Designing a minibinder against holo-[acyl-carrier-protein] synthase

The starting design is a helical minibinder of 93 residues that rests mainly its second and third helices against holo-[acyl-carrier-protein] synthase from Oscillospiraceae. All structures and binding outcomes described here are computed, and none has been measured.

Target sequence: MLRCGCDIIEIERIKKSMEDPRFLQRVFTAGERDYFTQKNSAPQTVAGVFAAKEALVKLVGTGFRGLSFTDIEVVHTPQGKPYYRLAPRAAARLGDYEQLDLSISHDTGRAMAVAVCL

Starting design: QSLLEFFEKNPGALGFDILSDRMKERFKQAENVEEFADVAKFFLPEEEAEILVEAYEKKPEMSPEEALEFAKSKSKDVDDSFLYMIYKALYEQ

Structure prediction before any mutation:
């Protein structure tokens, strides 16, 4: 069965949150933080990854109870395509699926992510 | 000036506005303590989540200032970022 979730966020709110390094530590994995550093910590990049985590949470709904932000990792291919890498317990809560896909986009003010599961 | 006064006069000062707002949005959907605890565990480490749940349960009996002091009494590792999230989640309109 087709399932989806999406999220949109103001980039400036992420930029302000990034002023406190504890924000990045609470929300993002070490791998994600390394990726941000490679991207010169661009606020739109961070906002897109945050929105992607939220989009997956909305897709799964109550099935993600007891999990955390860091159980959901956004990874990028060498070509820059984002995809999810889930901790085993998060993958179990998603249930059976044939495909999980992710798209991230932004403009000057907002970042958006869509998660689709088939 | 007290920590509560600082939070009230300086919204977003600790850079945790978006995280706190998203947690608060999810709390509105919680219908019982167990659902509230599930939301807290998503946003916070286990120790902090447990403290927030206790504060939520005691909220009818505590002022905002009492809730912050309650949280500080539960652990020496409680910092101002967590206290800000308590304030935003439970007391800010």
């Amino acid at each position: 069965m087709l399932r989806c979730g999406c999220d949109i966020i103001e980039i400036e709110r992420i930029k302000k949150s990034m002023e406190d390094p504890r924000f990045l530590q609470r929300v993002f994995t070490a791998g994600e933080r390394d990726y941000f550093t490679q991207k010169n910590s661009a606020p739109q990049t961070v906002a897109g990854v945050f929105a992607a985590k939220e989009a997956l949470v909305k897709l799964v709904g109550t099935g993600f109870r007891g999990l955390s932000f860091t159980d959901i990792e956004v990874v990028h291919t060498p070509q820059g395509k984002p995809y999810y890498r889930l901790a085993p317990r998060a993958a179990a809560r998603l249930g059976d699926y044939e495909q999980l896909d992710l798209s991230i986009s932004h403009d000057t003010g907002r970042a958006m992510a869509v998660a689709v599961c088939l | 000036q007290s920590l509560l006064e600082f939070f009230e006069k300086n919204p977003g000062a600790l850079g945790f506005d978006i995280l706190s707002d998203r947690m608060k949005e999810r709390f509105k959907q919680a219908e019982n303590v167990e659902e509230f605890a599930d939301v807290a565990k998503f946003f916070l480490p286990e120790e902090e989540a447990e403290i927030l749940v206790e504060a939520y349960e005691k909220k009818p009996e505590m002022s905002p200032e009492e809730a912050l002091e309650f949280a500080k009494s539960k652990s020496k590792d409680v910092d101002d970022s967590f206290l800000y999230m308590i304030y935003k989640a439970l007391y800010e309109q």

From helix 2, the binder's Phe16, Ile18 and Leu19 cover a largely nonpolar target patch that includes Ile9, Phe23, Val27 and Phe50. From helix 3, binder Phe42 and Phe43 meet target Phe69. Salt bridges surround this core: binder Arg22 and Arg26 both reach target Glu54, while binder Asp21, Glu35, Glu48 and Asp79 pair with target arginines. Each variant carries mutations in the binder and is compared with the working design, the best one so far.

1. What does L19F do in helix 2? Result: The variant is predicted to bind more weakly, so Leu19 stays. Leucine lies against target Val27 and Phe69, whereas phenylalanine keeps Val27 but trades Phe69 for Phe23. Both side chains are hydrophobic, which suggests that shape matters here and that the flat ring fits less well.

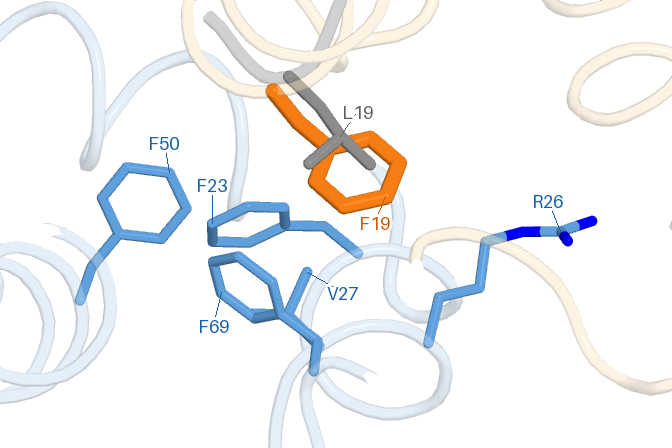
L19F near target Phe23, Val27 and Phe69, with the old side chain in gray, the new one in orange and target residues in blue. These views use one predicted model apiece and draw its polar contacts as dashes; the discussion ignores those that don't recur across predictions.

2. How do L14F, R26F, E48Q and S81Y fare together? Result: Predicted affinity is far lower, and none is kept. Binder Phe26 touches target Val57 but cannot replace the salt bridge to Glu54. Neutral Gln48 likewise gives up the bridge to target Arg26, against which binder Tyr81 now rests. Position 14 makes no lasting contact either way. Lost charge pairing is a plausible cause, though no single mutation can be blamed.

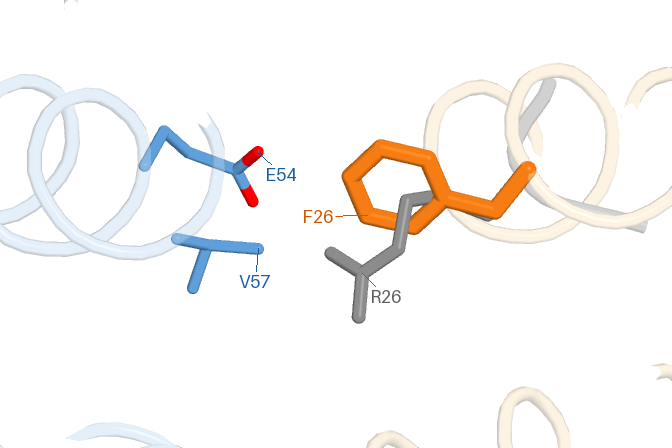
R26F beside target Glu54 and Val57.

3. What about L14Q, F16M, D17M and E48P? Result: This set comes out behind in the prediction and is dropped. Binder Met16 holds on to target Arg22 and Phe23 but misses Asp20 and Arg26, which the aromatic ring also covers. Binder Pro48 forms no salt bridge, and Gln14 and Met17 only graze the target. Thinner coverage around target Arg26 may contribute.

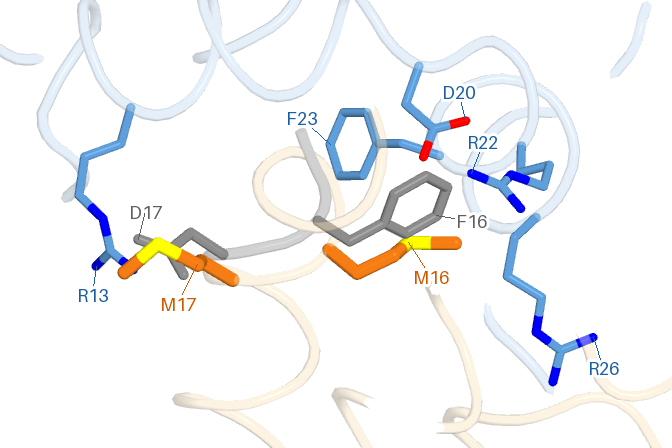
F16M and D17M with target Arg13, Asp20, Arg22, Phe23 and Arg26.

4. What happens when E48D shortens an acidic side chain? Result: The mutation is predicted to be tolerated, with about the same affinity, and the working design keeps Glu48. Aspartate, one carbon shorter, makes no salt bridge to target Arg26. In the starting design, that bridge appears dispensable.

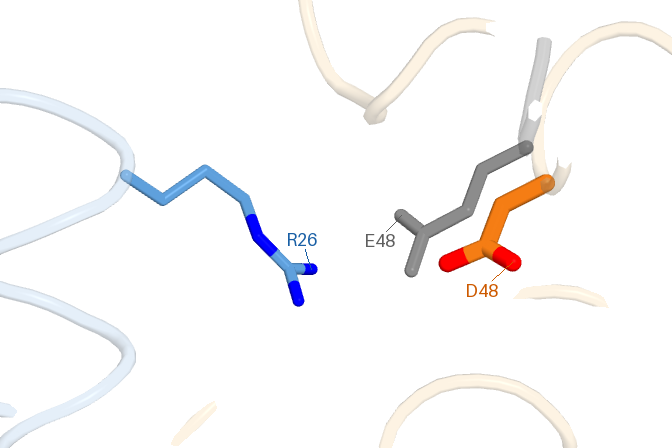
E48D alongside target Arg26.

5. How does the binder respond to F27V? Result: It is predicted to bind much more tightly, and this variant becomes the working design. Neither side chain has a lasting contact with the target. Elsewhere, binder Gly15 loses its backbone hydrogen bond to target Ser17, and binder Ile18 leaves target Arg13. These contacts do not explain the gain, though a smaller residue might let the binder's helices settle differently.

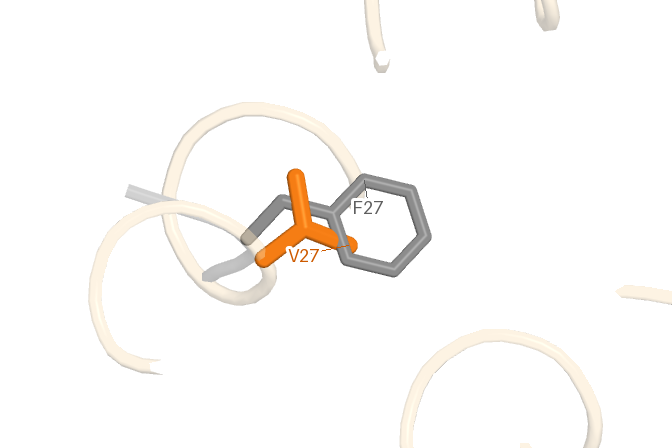
F27V, with no target residue near enough to be drawn.

6. What comes of adding a hydroxyl through F42Y? Result: The mutation is expected to hurt and is set aside. Either ring sits against target Val57, Leu67, Ser68 and Phe69. Binder Asp38 loses touch with target Gly66, while binder Asp21 settles against target Arg13. The hydroxyl gains no hydrogen bond to the target in this pose, so the cost may come from placing an unpaired polar group in the interface.

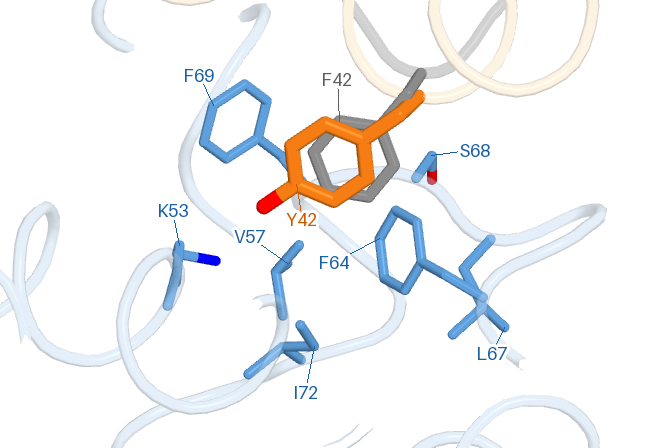
F42Y among target Val57, Phe64, Leu67, Ser68 and Phe69.

7. What follows from A13L, I18L, L19S and D38E? Result: The variant falls far behind in the prediction and is discarded. It has no reliable placement on the target, so its contacts cannot be read. In the working design, Ile18 and Leu19 together cover target Ile9, Phe23, Val27, Phe50 and Phe69. A small polar serine would suit that surface poorly, but its effect cannot be separated from the rest.

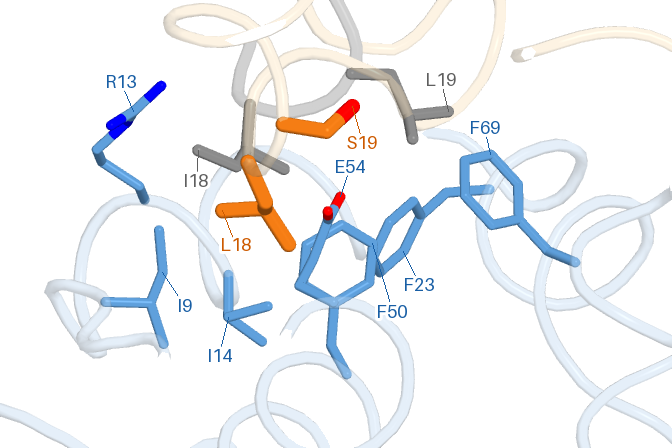
I18L and L19S with target Ile9, Phe23, Phe50 and Phe69.

8. How does I18F fare on its own? Result: Predicted affinity is lower, and the working design is unchanged. The ring keeps target Ile9 and Phe50, adds Arg13 and Ile14, and leaves Phe23. Farther away, binder Asp79 and Asp80 gain salt bridges, while binder Gly12 loses its hydrogen bond to target Lys16. The larger residue seems to shift the pose, but this mixture of gains and losses offers no clear explanation.

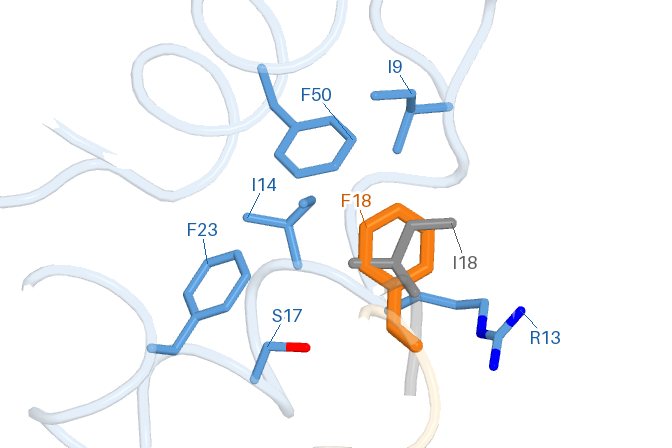
I18F among target Ile9, Arg13, Ile14, Phe23 and Phe50.

9. What does the added methyl of G15A do? Result: The variant is predicted to bind more weakly and is not adopted. Binder Ala15 makes a backbone hydrogen bond to target Ser17, and binder Ile18 regains target Arg13, but the bond between binder Gly12 and target Lys16 disappears. In this setting, the exchange may not be worth its cost.

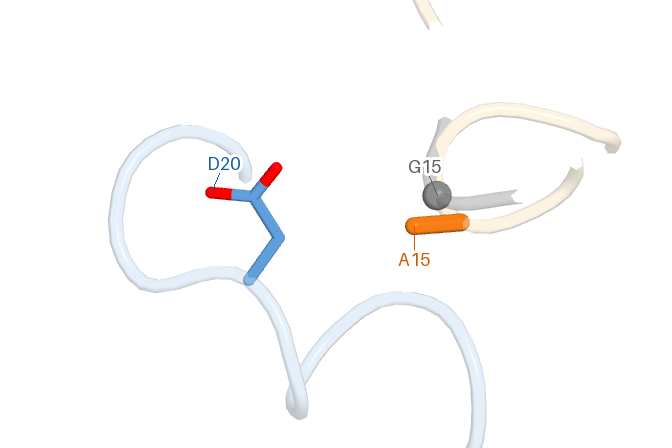
G15A next to target Asp20.

10. How do I18Q, P45K, D79N and S81N work as a set? Result: They are predicted to be highly damaging, and none is carried forward. No dependable bound arrangement emerges. Binder Gln18 puts a polar amide where isoleucine meets target Ile9, Phe23 and Phe50, and binder Asn79 lacks the charge that pairs with target Arg22. Either could matter, as could replacing the loop proline that rests on target Arg26.

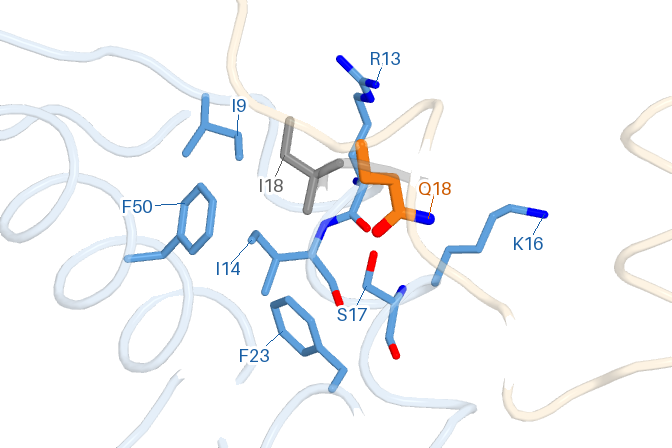
I18Q, overlaid on the earlier design's pose, with target Ile9, Ile14, Phe23 and Phe50.

11. What if R26K exchanges one positive side chain for another? Result: Predicted affinity is far lower, so the working design stands. Binder Lys26 lies against target Phe64 and makes no salt bridge to Glu54. Binder Val39 and Phe42 also pick up target Phe64, while binder Asp38 loses target Gly66. The added nonpolar contact apparently fails to make up for the missing charge pair.

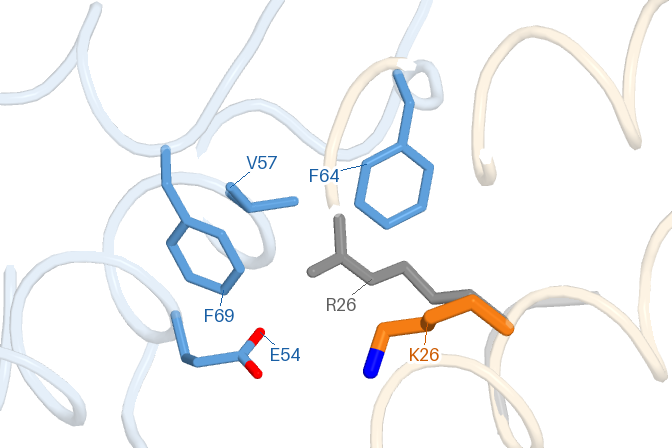
R26K with target Glu54, Val57, Phe64 and Phe69.

12. What happens when G15A, I18F, R26K and F42Y are combined? Result: The variant comes out ahead in the prediction and becomes the working design, although each mutation alone falls behind. Binder Lys26 now reaches both target Glu54 and Phe64. Binder Tyr42 hydrogen bonds to that same glutamate, touches Phe64 and pairs its backbone with that of target Phe69. Binder Ala15 nestles against target Ser17 and Asp20, while binder Phe18 covers target Ile9, Arg13, Ile14 and Phe50. The mutations may jointly favor a pose in which lysine and tyrosine both find a polar partner, and the credit belongs to the whole set.

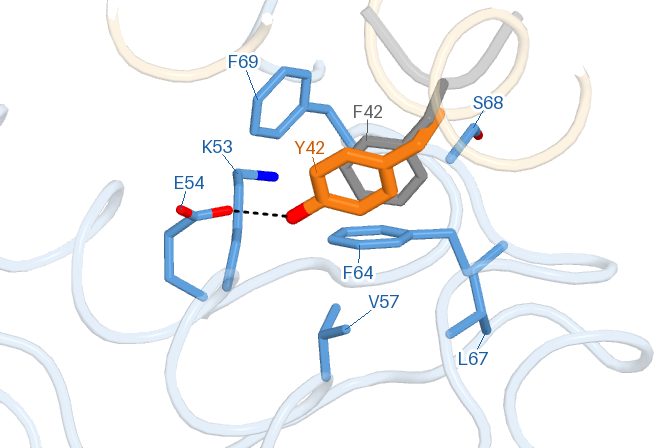
F42Y with target Glu54, Val57, Phe64, Leu67 and Phe69.

13. What is the effect of D80P in helix 6? Result: It is expected to hurt badly, and Asp80 stays. The aspartate forms a salt bridge with target Arg22, which proline only brushes. Proline also lacks a backbone amide hydrogen and restricts the chain, so altered helix geometry may add to the loss of charge.

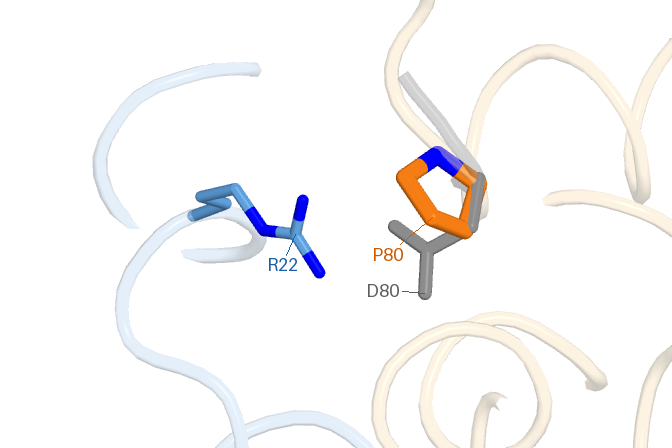
D80P beside target Arg22.

14. What does removing a side chain through K41G do? Result: Predicted affinity is essentially unchanged, and the working design retains Lys41. Lysine and glycine alike make only glancing contact with target Leu67 and Ser68. This side chain seems to contribute little, despite sitting next to the closely engaged binder Tyr42.

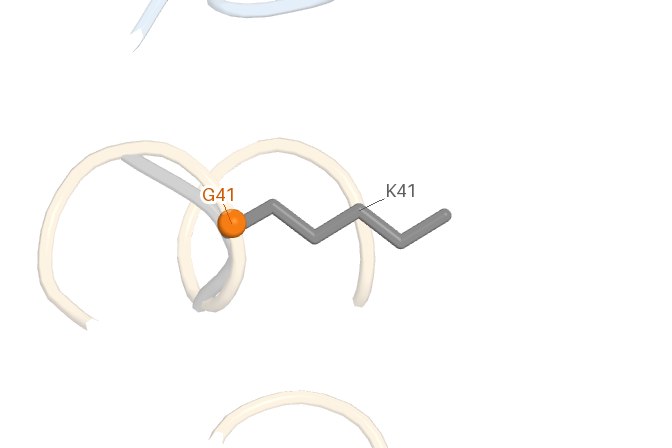
K41G, with no target residue within drawing range.

15. Where do D21Q, K26F, D38W and D79E leave the design? Result: Far behind in the prediction, with no trustworthy bound pose, so all are dropped. The first two remove charges that pair with target Arg13 and Glu54. Tryptophan adds bulk where binder Asp38 meets target Phe64 and Arg65, and glutamate lengthens the acid that bridges target Arg22 and Arg26. Lost charges and crowding are both plausible causes.

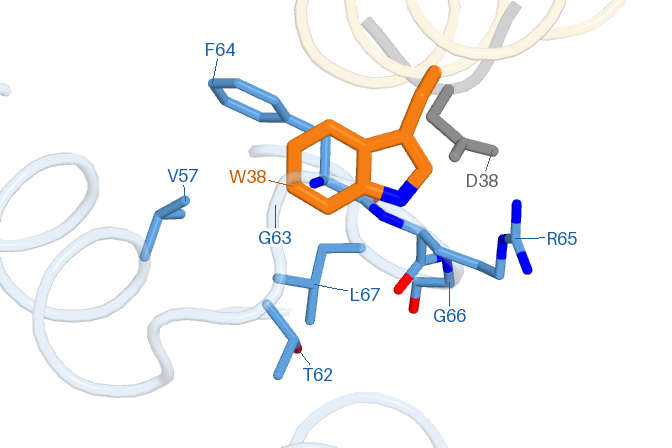
D38W, overlaid on the earlier design's pose, with target Phe64, Arg65, Gly66 and Leu67.

16. How does I86N affect the binder? Result: The mutation is predicted to be severely damaging, and Ile86 remains. That isoleucine has no persistent target contact, yet the variant cannot be placed on the target with confidence. Direct contacts give no explanation. A hydrophobic residue here may help hold helix 6 against the rest of the binder.

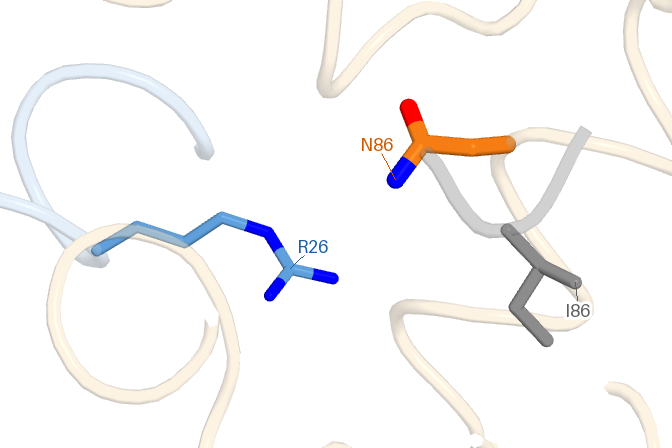
I86N, overlaid on the earlier design's pose, with target Arg26.

17. What does E48D do in the present working design? Result: This time the variant is predicted to bind far more weakly, so Glu48 is kept. The salt bridge to target Arg26 vanishes as in variant 4, but binder Leu19 also loses target Phe23. The remodelled interface may depend more on glutamate's reach to hold it in position.

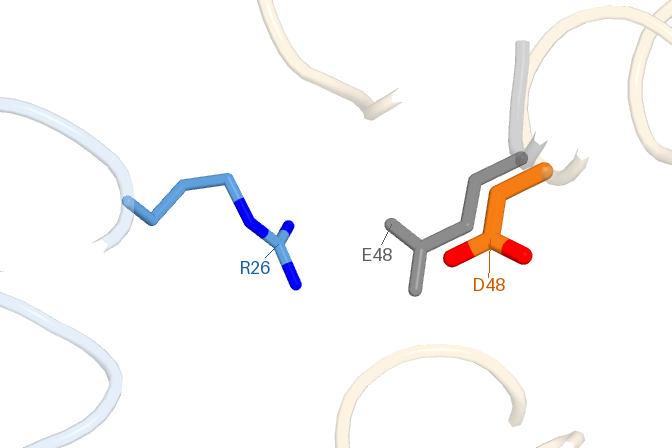
E48D shown with target Arg26.

The best design overall is variant 12, which carries G15A, I18F, R26K, F27V and F42Y. It comes out far ahead of the starting design in the prediction, and its interface is modelled with confidence.

Final design: QSLLEFFEKNPGALAFDFLSDRMKEKVKQAENVEEFADVAKYFLPEEEAEILVEAYEKKPEMSPEEALEFAKSKSKDVDDSFLYMIYKALYEQ

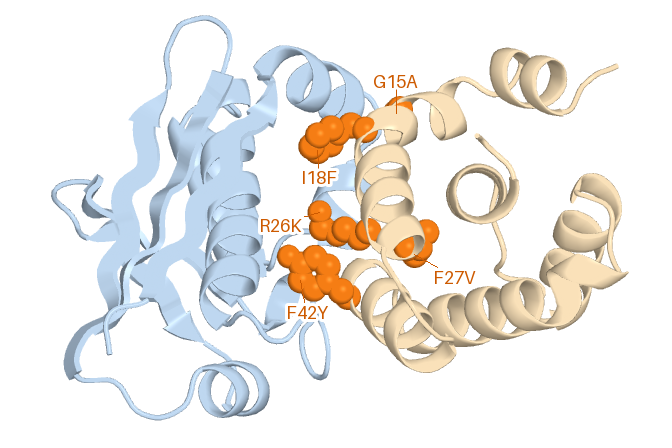
The whole final complex, with the target in pale blue, the binder in pale orange and side chains that differ from the start as orange spheres.

What does this target want from a binder? The predictions favor a hydrophobic center, with binder Phe16, Phe18 and Leu19 covering the patch around target Ile9, Phe23, Val27 and Phe50. Leucine does better than phenylalanine at position 19 in the starting design. Beside this center, binder Val39, Tyr42 and Phe43 supply nonpolar and aromatic surface for the target loop bearing Phe64 and Phe69.

Around that core, they favor complementary charges with enough reach. Binder Arg22 and Lys26 pair with target Glu54, and the arginine also reaches target Asp7. Binder Asp17 and Asp21 face target Arg13, while binder Glu48, Asp79 and Asp80 engage the basic patch formed by target Arg22 and Arg26. Away from direct contact, the binder does better with valine than phenylalanine at position 27, and with isoleucine than asparagine at 86.

The predictions disfavor proline at binder position 80 and a shorter acid at 48 in the final interface, along with mutation sets that make positions 18 or 19 polar or remove paired charges. Context matters as well: the binder's Ala15, Phe18, Lys26 and Tyr42 are favored as a group, while each is predicted to weaken binding when introduced alone.